Side-chain substitutions in an antibody against an Escherichia coli glycosyltransferase

The target was a glycosyltransferase from Escherichia coli, possibly a single domain of the enzyme. The binding site spanned several helices, neighbouring loops and a little of one strand. The binder was an antibody Fv with a heavy chain (HC) and a light chain (LC).

Target sequence: MNRYFARVNKEHRWELHIYGVGTCEEFLRDKINQYKLNNIKLMGCVDNIQLYYPKYSVFVFSSRFEGFGMVLLEAMECGLPCISFDCPTGPSEILGNGQYGILVENGNVTKFSAELADLMSDKEKKIKLSNISKTRAKEFHIDKIFSEWRKLIN

Starting antibody: VH: QVQLQQSGAELARPGASVKLSCKASGYTFSPILINWVKQRTGQGLEWIGEILIENGYAYYNEKFKGKATLTADKSSSTAYMQLSSLTSEDSAVYFCTRLAPYTPSSNERQLYWGQGTLVTVSA VL: QAVVTQESALTTSPGETVTLTCRSSTGAITTRSVLNWVQEKPDHLFTGLIGGTTNRAPGVPARFSGSLIGDKAALTITGAQTEDEAIYFCALSSVFEMVFGGGTKLTVL

Computed backbone of the complex, before any changes:
């Protein structure tokens, strides 16, 4: 499972960092080289990925696989602003149909790019999404615990 | 179900400030996010901003930055809005609202309204 | 910033079916949209009617129903009553804003 993070570097340009190991690594490297995408870095697999979340400004979610909800919650627990495609399962529930993060129509790359660029340039929006992400992550965990308690009581 | 109880009507002079309150009551485990809405006679509804009662974090409509200041008291579950440098344009009814929390068992969120607070600014 | 558009006024009669619509400048209103229908009666009495696209608030009469028609949201009153004379707002919410339509004044004659 790859994780995608965005930040502004010291030259005031944004970068996308991709963490993980997968069958797509060679393909992604070839595309990066083919299109000369100097702002995209393949970071490989790391231990304790959660220690890296604070180094970034935005979590980018592109869901093609099962388990994407857990990855999104990990980022939100760290207070990362989240932007995601609205895939059929997962992101919309966690992000509350756009109440806790930015949801973009699945496959609409043009709109996704525009929303990401706007978010990266707007400190106030990032701070709001950071606050909301932390709050939603706690709320989601509490709901899960409360649901298990009701099963035990009954 | 959360209920919203707002403070009473305010009469103020131009240049003064007023502070409105909105007390959230009722049982909930979810964080309480309070929205403030302005309604002038003959004009529609304008969203002013929102505040998360848990930590006092406020986010504003750009139009109301400098006019409205949102604060909260977690212990009393009360949100406040201060309107500063009042003019006749600030004469309106002000509402607090809350969008019910999103949960997996509820895909549709109800919007709850306070009863409104009339602010009248006159010389 | 999004613009939400509603009919400014509609007239109906007791017993008739009337449909109010709501359109967003930012795209189609869908089941993913955070949409609310709200009724305003004199004096500034606001009541939530519909949350999301179809879910009636507790205590709201069954003659009120919500739906989607193409790219728009719709509020239908089946068998309108004189007490339904009111202003109806739709609201769209996102993480960064809450936007209201201009409201539809419904007259029941």
């Amino acid at each position: 499972m790859n994780r995608y993070f965005a930040r502004v570097n010291k030259e005031h340009r944004w970068e996308l960092h991709i963490y993980g190991v997968g069958t797509c690594e060679e393909f992604l490297r070839d595309k990066i080289n083919q299109y000369k995408l100097n702002n995209i870095k393949l970071m490989g697999c790391v231990d304790n990925i959660q220690l890296y979340y604070p180094k970034y400004s935005v979590f980018v979610f592109s869901s093609r696989f099962e388990g994407f909800g857990m990855v999104l919650l990990e980022a939100m627990e760290c207070g990362l602003p989240c932007i995601s495609f609205d895939c059929p399962t997962g992101p919309s529930e966690i992000l509350g149909n756009g109440q806790y993060g930015i949801l973009v129509e699945n496959g609409n790359v043009t709109k996704f790019s525009a929303e990401l660029a706007d978010l990266m340039s707007d400190k106030e929006k990032k701070i709001k999404l950071s606050n909301i992400s932390k709050t939603r992550a706690k709320e989601f965990h509490i709901d899960k615990i409360f649901s298990e308690w009701r099963k035990l009581i009954n | 179900q959360v209920q919203l109880q707002q403070s009473g009507a305010e009469l103020a002079r131009p240049g003064a400030s007023v502070k409105l309150s909105c007390k959230a009551s009722g049982y909930t485990f979810s964080p309480i996010l309070i929205n403030w809405v302005k309604q002038r006679t003959g004009q529609g509804l304008e969203w002013i901003g929102e505040i998360l009662i848990e930590n006092g974090y406020a986010y504003y409509n750009e139009k109301f930055k400098g006019k409205a200041t949102l604060t909260a008291d977690k212990s009393s579950s009360t949100a406040y809005m201060q309107l500063s440098s009042l003019t006749s344009e600030d004469s309106a009814v002000y509402f607090c609202t809350r969008l019910a929390p999103y949960t997996p068992s509820s895909n549709e969120r109800q919007l709850y309204w306070g009863q409104g607070t009339l602010v009248t600014v006159s010389a | 910033q999004a613009v939400v558009t509603q009919e400014s006024a509609l007239t109906t009669s007791p017993g008739e079916t009337v449909t109010l619509t709501c359109r967003s400048s930012t795209g189609a209103i869908t089941t993913r949209s955070v949409l609310n229908w709200v009724q305003e009666k004199p004096d500034h009495l606001f009541t939530g009617l519909i949350g999301g696209t179809t879910n009636r608030a507790p205590g709201v009469p069954a003659r009120f129903s919500g739906s989607l028609i193409g790219d728009k949201a719709a509020l239908t009153i089946t068998g309108a009553q004189t007490e339904d004379e009111a202003i109806y707002f739709c609201a769209l919410s996102s993480v960064f804003e809450m936007v209201f339509g201009g409201g539809t004044k419904l007259t029941v004659l």

Numbering runs sequentially along each chain, and antibody residues carry the label HC or LC. Nothing here was measured: the structures were predicted, and every effect on binding was a computational judgement of the modelled interface. Each design was built on the running best and compared with it.

The first design, LC S93T, left predicted affinity about the same. Serine and threonine at this CDR-L3 position both only grazed target Gln99, so the added methyl group apparently had little to work with. The starting antibody remained the running best.

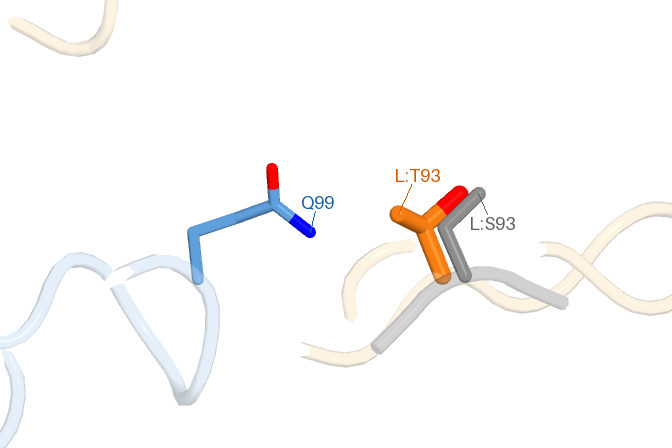
LC S93T beside target Gln99, with the old side chain in gray, the new one in orange and target residues in blue, as in all the close-ups. Here and below, any dashes link polar atoms that lie close in one sampled model; a bond that most other predictions lack is treated as absent in the text.

HC P101K with HC N107Y, both in CDR-H3, ranked level with the start and was not kept. HC Pro101 had only brushed target Glu139, whereas the lysine formed salt bridges with Glu139 and Asp143. The tyrosine made no lasting contact. New salt bridges need not help, perhaps because charged groups must give up water to form them.

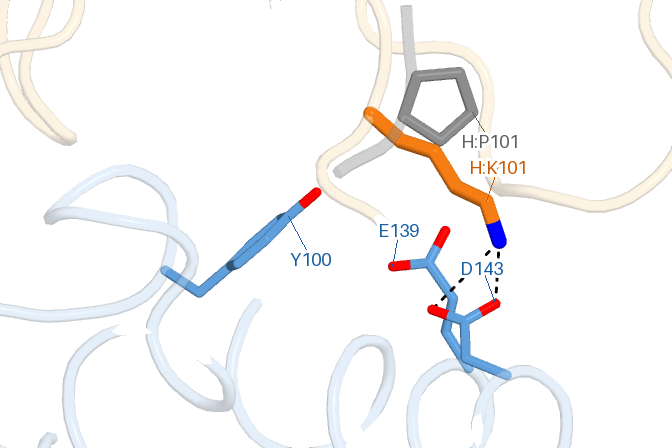
HC P101K with target Tyr100, Glu139 and Asp143.

Combining HC Y102R and LC R32M made predicted affinity fall sharply. HC Tyr102 in CDR-H3 had rested on target Glu93 and Gly96, while LC Arg32 in CDR-L1 had lain against target Ser92 and formed a salt bridge with Asp86. The variant could not be placed reliably on the target. Either loss may have been responsible, and both substitutions were dropped.

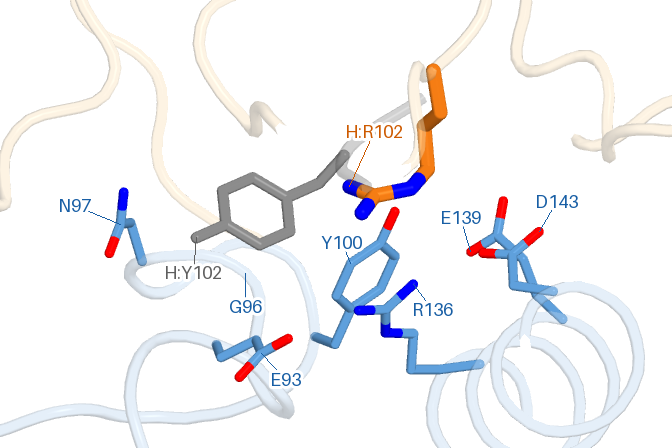
HC Y102R, laid onto the earlier pose, with target Glu93, Gly96, Asn97, Tyr100, Arg136, Glu139 and Asp143.

With HC F29Y and HC Y57F, computed binding hardly moved, and neither was kept. In CDR-H1, the tyrosine lost the contact that HC Phe29 had made with target Phe146. In CDR-H2, HC Phe57 still lay against target Ile127, Lys128 and Asn131, but lacked the hydroxyl for a hydrogen bond to the Lys128 backbone. Neither lost contact seemed essential.

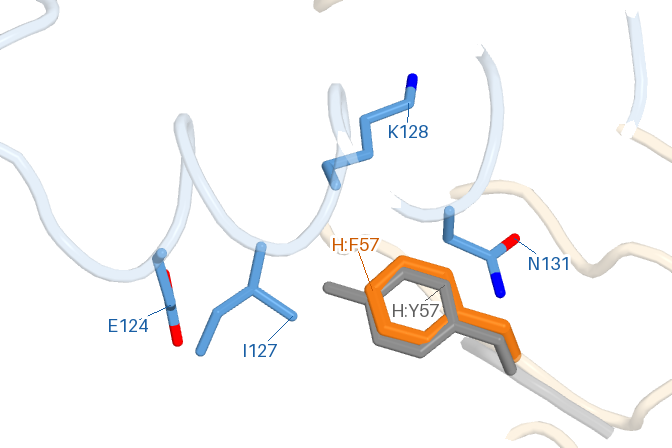
HC Y57F with target Glu124, Ile127, Lys128 and Asn131.

The design carrying HC R109T and LC F96D was predicted to bind far more weakly, and it had no dependable pose. HC Arg109 in CDR-H3 had hydrogen-bonded to target Gln99. LC Phe96 in CDR-L3 had nestled among target Ile102, Lys125, Lys128 and Leu129. Despite the lysines, this patch offered plenty of hydrocarbon, a plausibly poor setting for aspartate, although the pair did not separate the two effects. It was discarded.

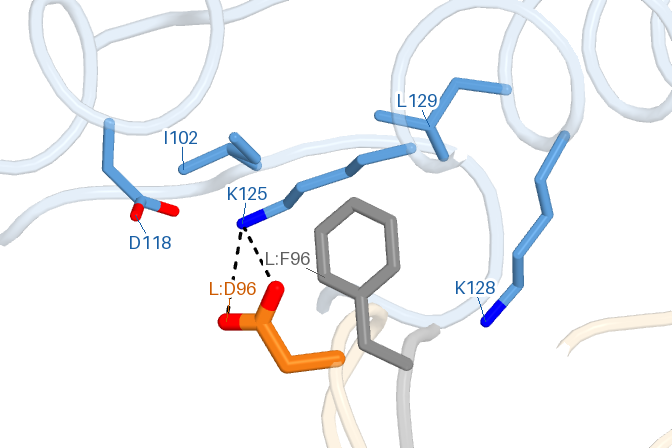
LC F96D with target Ile102, Asp118, Lys125, Lys128 and Leu129.

HC L99F with LC F96M ranked about the same as the running best. LC Met96 kept contact with target Lys125 and Lys128 but not with Ile102 or Leu129. In CDR-H3, HC Phe99 pressed against target Gln99, which the leucine had scarcely reached. A flexible nonpolar side chain may have been an adequate stand-in at LC 96, or the other substitution may have compensated. Neither was carried forward.

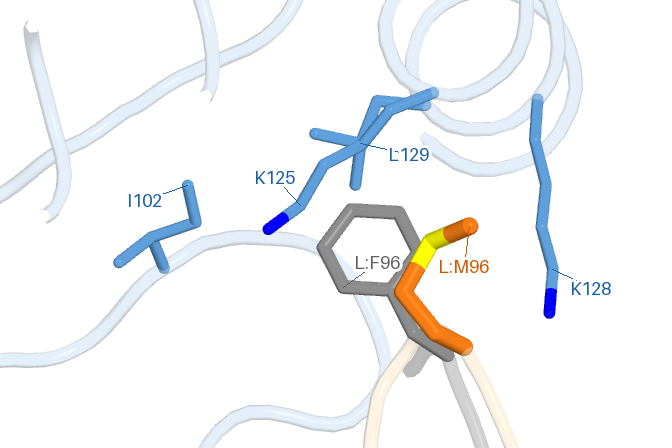
LC F96M with target Ile102, Lys125, Lys128 and Leu129.

LC F96E, made alone, sent computed binding steeply down and left the pose uncertain. Here one substitution was enough. Replacing the ring with a carboxylate presumably put a charge against target Ile102 and Leu129, at a cost the nearby lysines could not repay. LC Phe96 stayed.

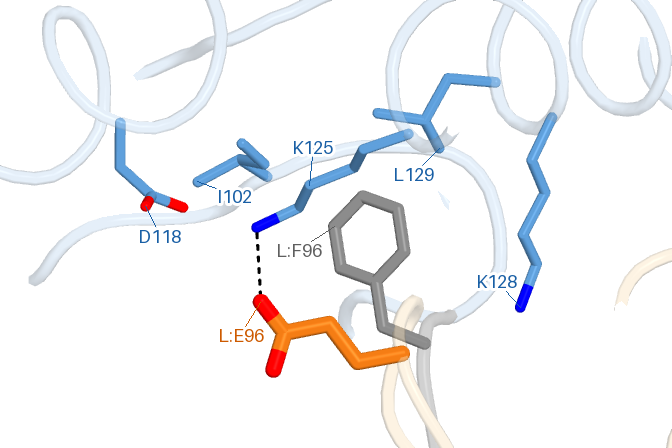
LC F96E with target Ile102, Asp118, Lys125, Lys128 and Leu129.

Predicted affinity rose with LC S94N, which became the running best. Like the serine before it, the CDR-L3 asparagine only skimmed target Gly98 and Gln99, so its own contacts did not explain the gain. Elsewhere, HC Tyr102 met target Arg136 and HC Asn107 hydrogen-bonded to the backbone of target Ser92, which may indicate an indirect effect on the loops.

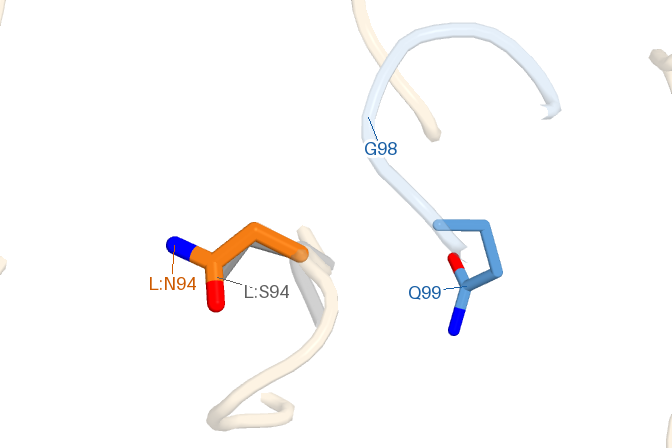
LC S94N with target Gly98 and Gln99.

HC P31M together with HC L52N was predicted to boost binding, and both were carried forward. In CDR-H1, HC Pro31 had contacted only target Thr135 and Glu139. The longer methionine also reached Tyr100, Ile132 and Arg136, and its backbone hydrogen-bonded to Glu139. In CDR-H2, the asparagine sat more loosely against target Thr135 than the leucine had. The broader packing of methionine was an attractive explanation, but neither substitution was tested alone.

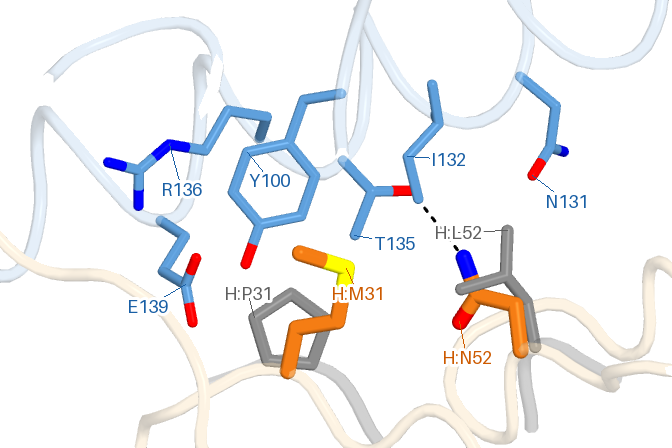
HC P31M and HC L52N with target Tyr100, Asn131, Ile132, Thr135, Arg136 and Glu139.

Adding HC P101G and LC V34L gave a design predicted to bind more tightly, and it became the running best. In CDR-L1, the leucine kept the valine's contacts with target Asn97 and Gln99 and added Gly98. HC Gly101 made little contact itself, but the backbone of neighbouring HC Tyr102 gained a hydrogen bond to target Gln99. A closer fit to this target loop, a freer CDR-H3 backbone, or both could have accounted for the gain.

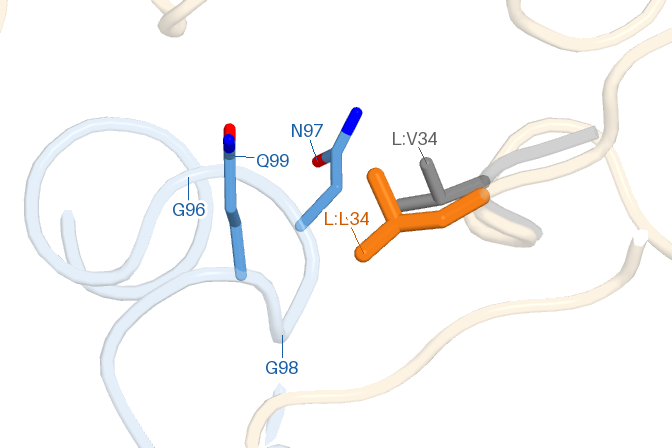
LC V34L with target Gly96, Asn97, Gly98 and Gln99.

HC S30R with LC L34F ranked far lower and was set aside. The CDR-H1 arginine formed a salt bridge with target Asp143, where the serine had only grazed Glu139. The phenylalanine, however, held only target Gln99, losing Asn97 and Gly98, and HC Tyr102 lost its backbone hydrogen bonds to target Gln99 and Tyr100. The fit along that loop appeared to have been disturbed.

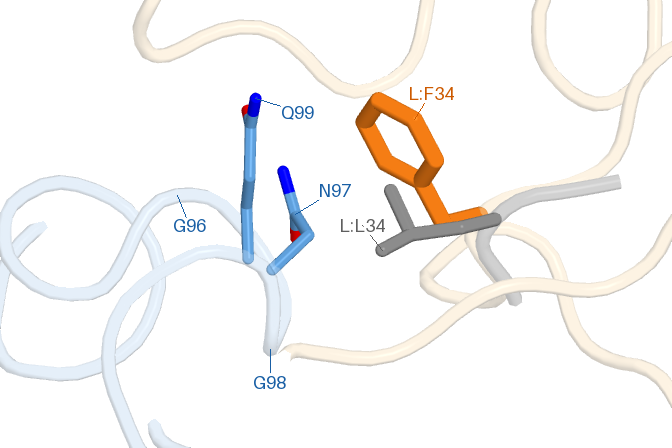
LC L34F, from the design with HC S30R, with target Gly96, Asn97, Gly98 and Gln99.

Computed binding went down with HC F29T and HC E50S, so neither was kept. The threonine lost contact with target Phe146. In CDR-H2, the salt bridge from HC Glu50 to target Lys128 gave way to a hydrogen bond from serine. Since the Phe146 contact had been lost earlier without evident cost, the salt bridge was the likelier cause, though it was not isolated.

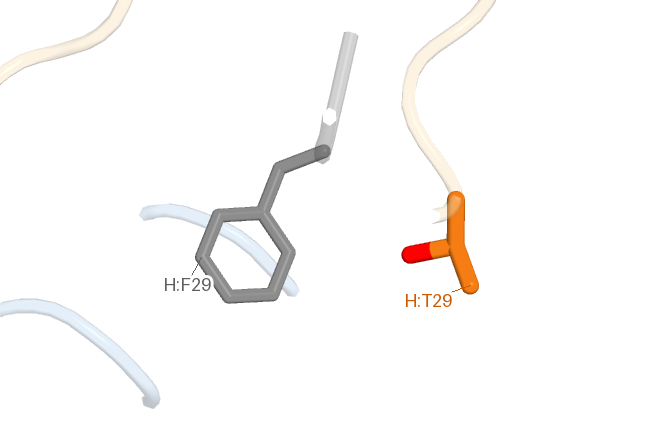
HC F29T, with the old binder laid onto the new pose and no target residue close enough to be drawn.

LC L34F by itself was predicted to diminish binding greatly. Again the ring contacted only target Gln99, and this time HC Met31 came away from target Ile132, HC Leu99 from Gln99 and HC Tyr102 from Glu93. This substitution was thus sufficient for a large loss. Valine and leucine had both been accommodated, so the rigid ring was probably too bulky. LC Leu34 stayed.

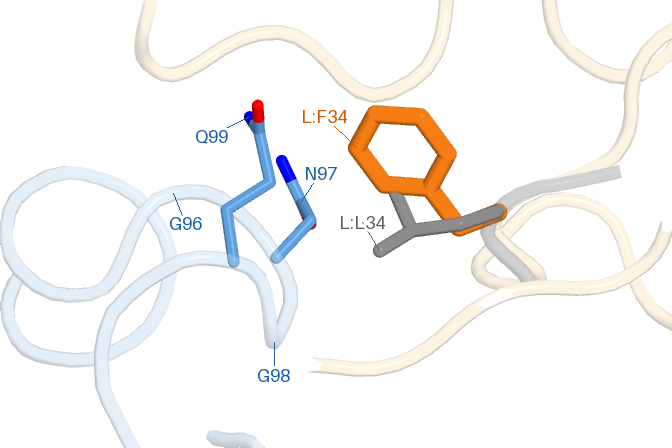
LC L34F alone with target Gly96, Asn97, Gly98 and Gln99.

HC N55G made no appreciable difference to predicted affinity and was not adopted. In the running best, this CDR-H2 asparagine made only glancing contact with target Asn131 and Thr135, and the glycine made none that lasted. The side chain seemed to contribute little.

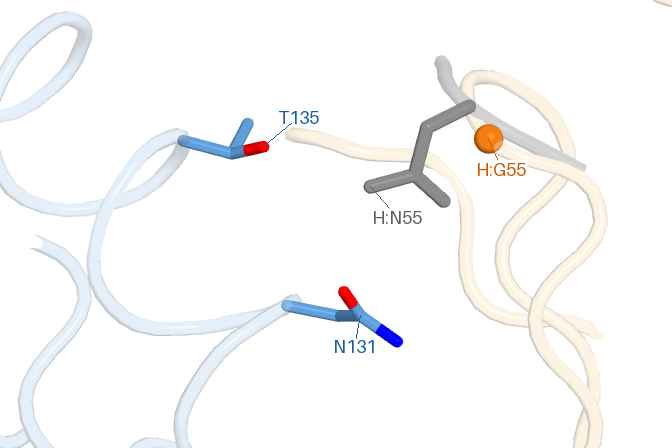
HC N55G with target Asn131 and Thr135.

Predicted affinity fell a long way with HC M31H and LC V95Y. The histidine only brushed target Glu139, giving up the methionine's broad packing. LC Val95 in CDR-L3 had shared a backbone hydrogen bond with target Gly98 and contacted Gln99, Tyr100, Gly101, Leu129 and Ile132. The tyrosine lay instead along Gly98, Gly101 and Ile102, with new hydrogen bonds to Leu103 and Lys128. Either ring may have fitted poorly where an aliphatic side chain had sat, and both were dropped.

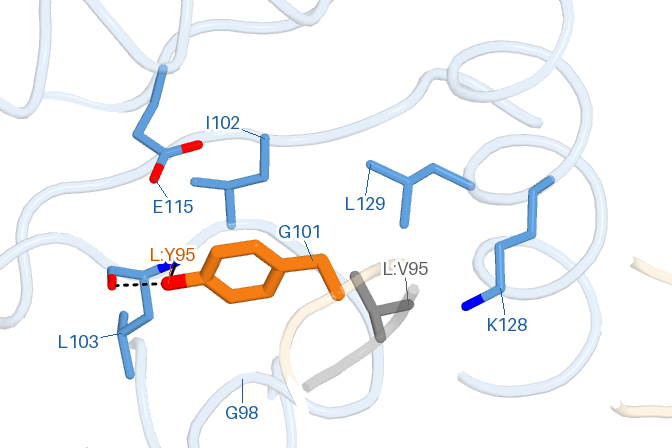
LC V95Y with target Gly98, Gly101, Ile102, Leu103, Glu115, Lys128 and Leu129.

HC G101A with LC F96I ranked lower and was not retained. The isoleucine kept contact with target Lys125 and Leu129 and gained a backbone hydrogen bond to Lys128, but no longer packed against Ile102 or Lys128. The alanine made as little contact as the glycine, while HC Tyr102 lost its backbone hydrogen bond to target Gln99. Poorer filling at LC 96 or a stiffer CDR-H3 could each have been the cause.

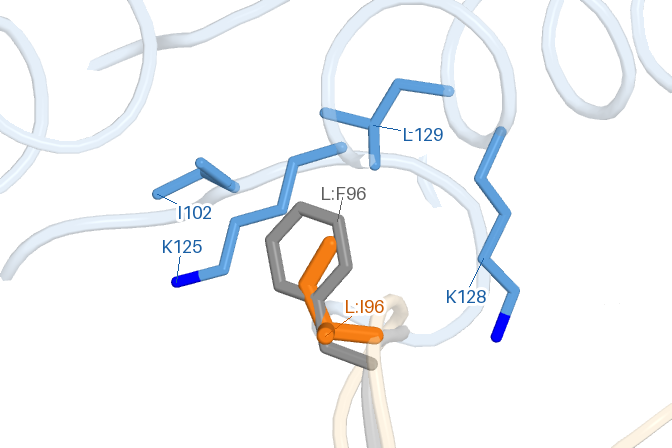
LC F96I with target Ile102, Lys125, Lys128 and Leu129.

HC Y57F on its own left computed binding essentially unchanged, and the tyrosine stayed. Both rings lay against target Ile127, Lys128 and Asn131. The hydrogen bond to the Lys128 backbone was already absent from the running best, so the hydroxyl appeared dispensable.

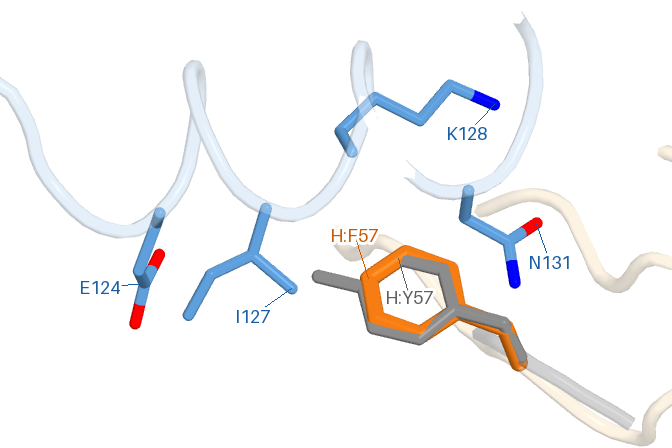
HC Y57F alone with target Glu124, Ile127, Lys128 and Asn131.

The best design overall carried HC P31M, L52N and P101G with LC V34L and S94N. It was predicted to bind far more tightly than the start, with a confidently modelled interface.

Final antibody: VH: QVQLQQSGAELARPGASVKLSCKASGYTFSMILINWVKQRTGQGLEWIGEINIENGYAYYNEKFKGKATLTADKSSSTAYMQLSSLTSEDSAVYFCTRLAGYTPSSNERQLYWGQGTLVTVSA VL: QAVVTQESALTTSPGETVTLTCRSSTGAITTRSLLNWVQEKPDHLFTGLIGGTTNRAPGVPARFSGSLIGDKAALTITGAQTEDEAIYFCALSNVFEMVFGGGTKLTVL

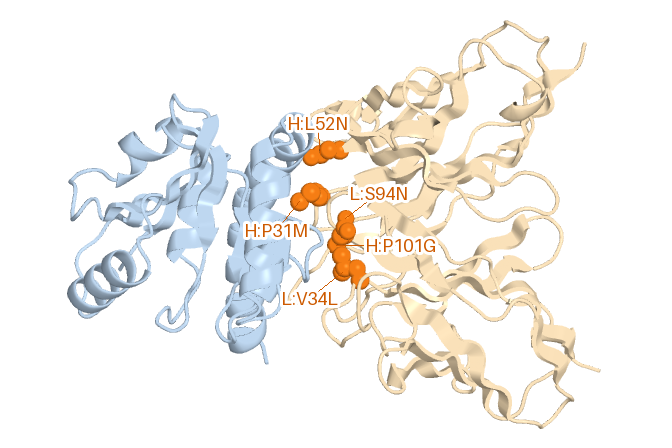
The final complex, with the target in pale blue, the antibody in pale orange and the side chains that differ from the start as orange spheres.

The predictions favored a close, largely nonpolar fit to the target's Asn97 to Ile102 stretch and the helix face from Lys125 to Glu139. The clearest preferences were for an uncharged, hydrophobic side chain such as phenylalanine at LC 96, and a modest aliphatic one such as leucine at LC 34. Asparagine at LC 94 was also favored, for reasons that remained unclear. Evidence from paired substitutions supported methionine at HC 31, valine at LC 95, and glycine at HC 101 beside HC Tyr102, along with keeping the salt bridges from HC Glu50 to target Lys128 and from LC Arg32 to target Asp86. At HC 57 either aromatic ring served, and HC 55 and LC 93 tolerated the changes tried.

The predictions argued against an acidic residue at LC 96, a phenylalanine at LC 34 and, less certainly, rings at HC 31 and LC 95. They showed no net reward in designs that added salt bridges to target Glu139 or Asp143.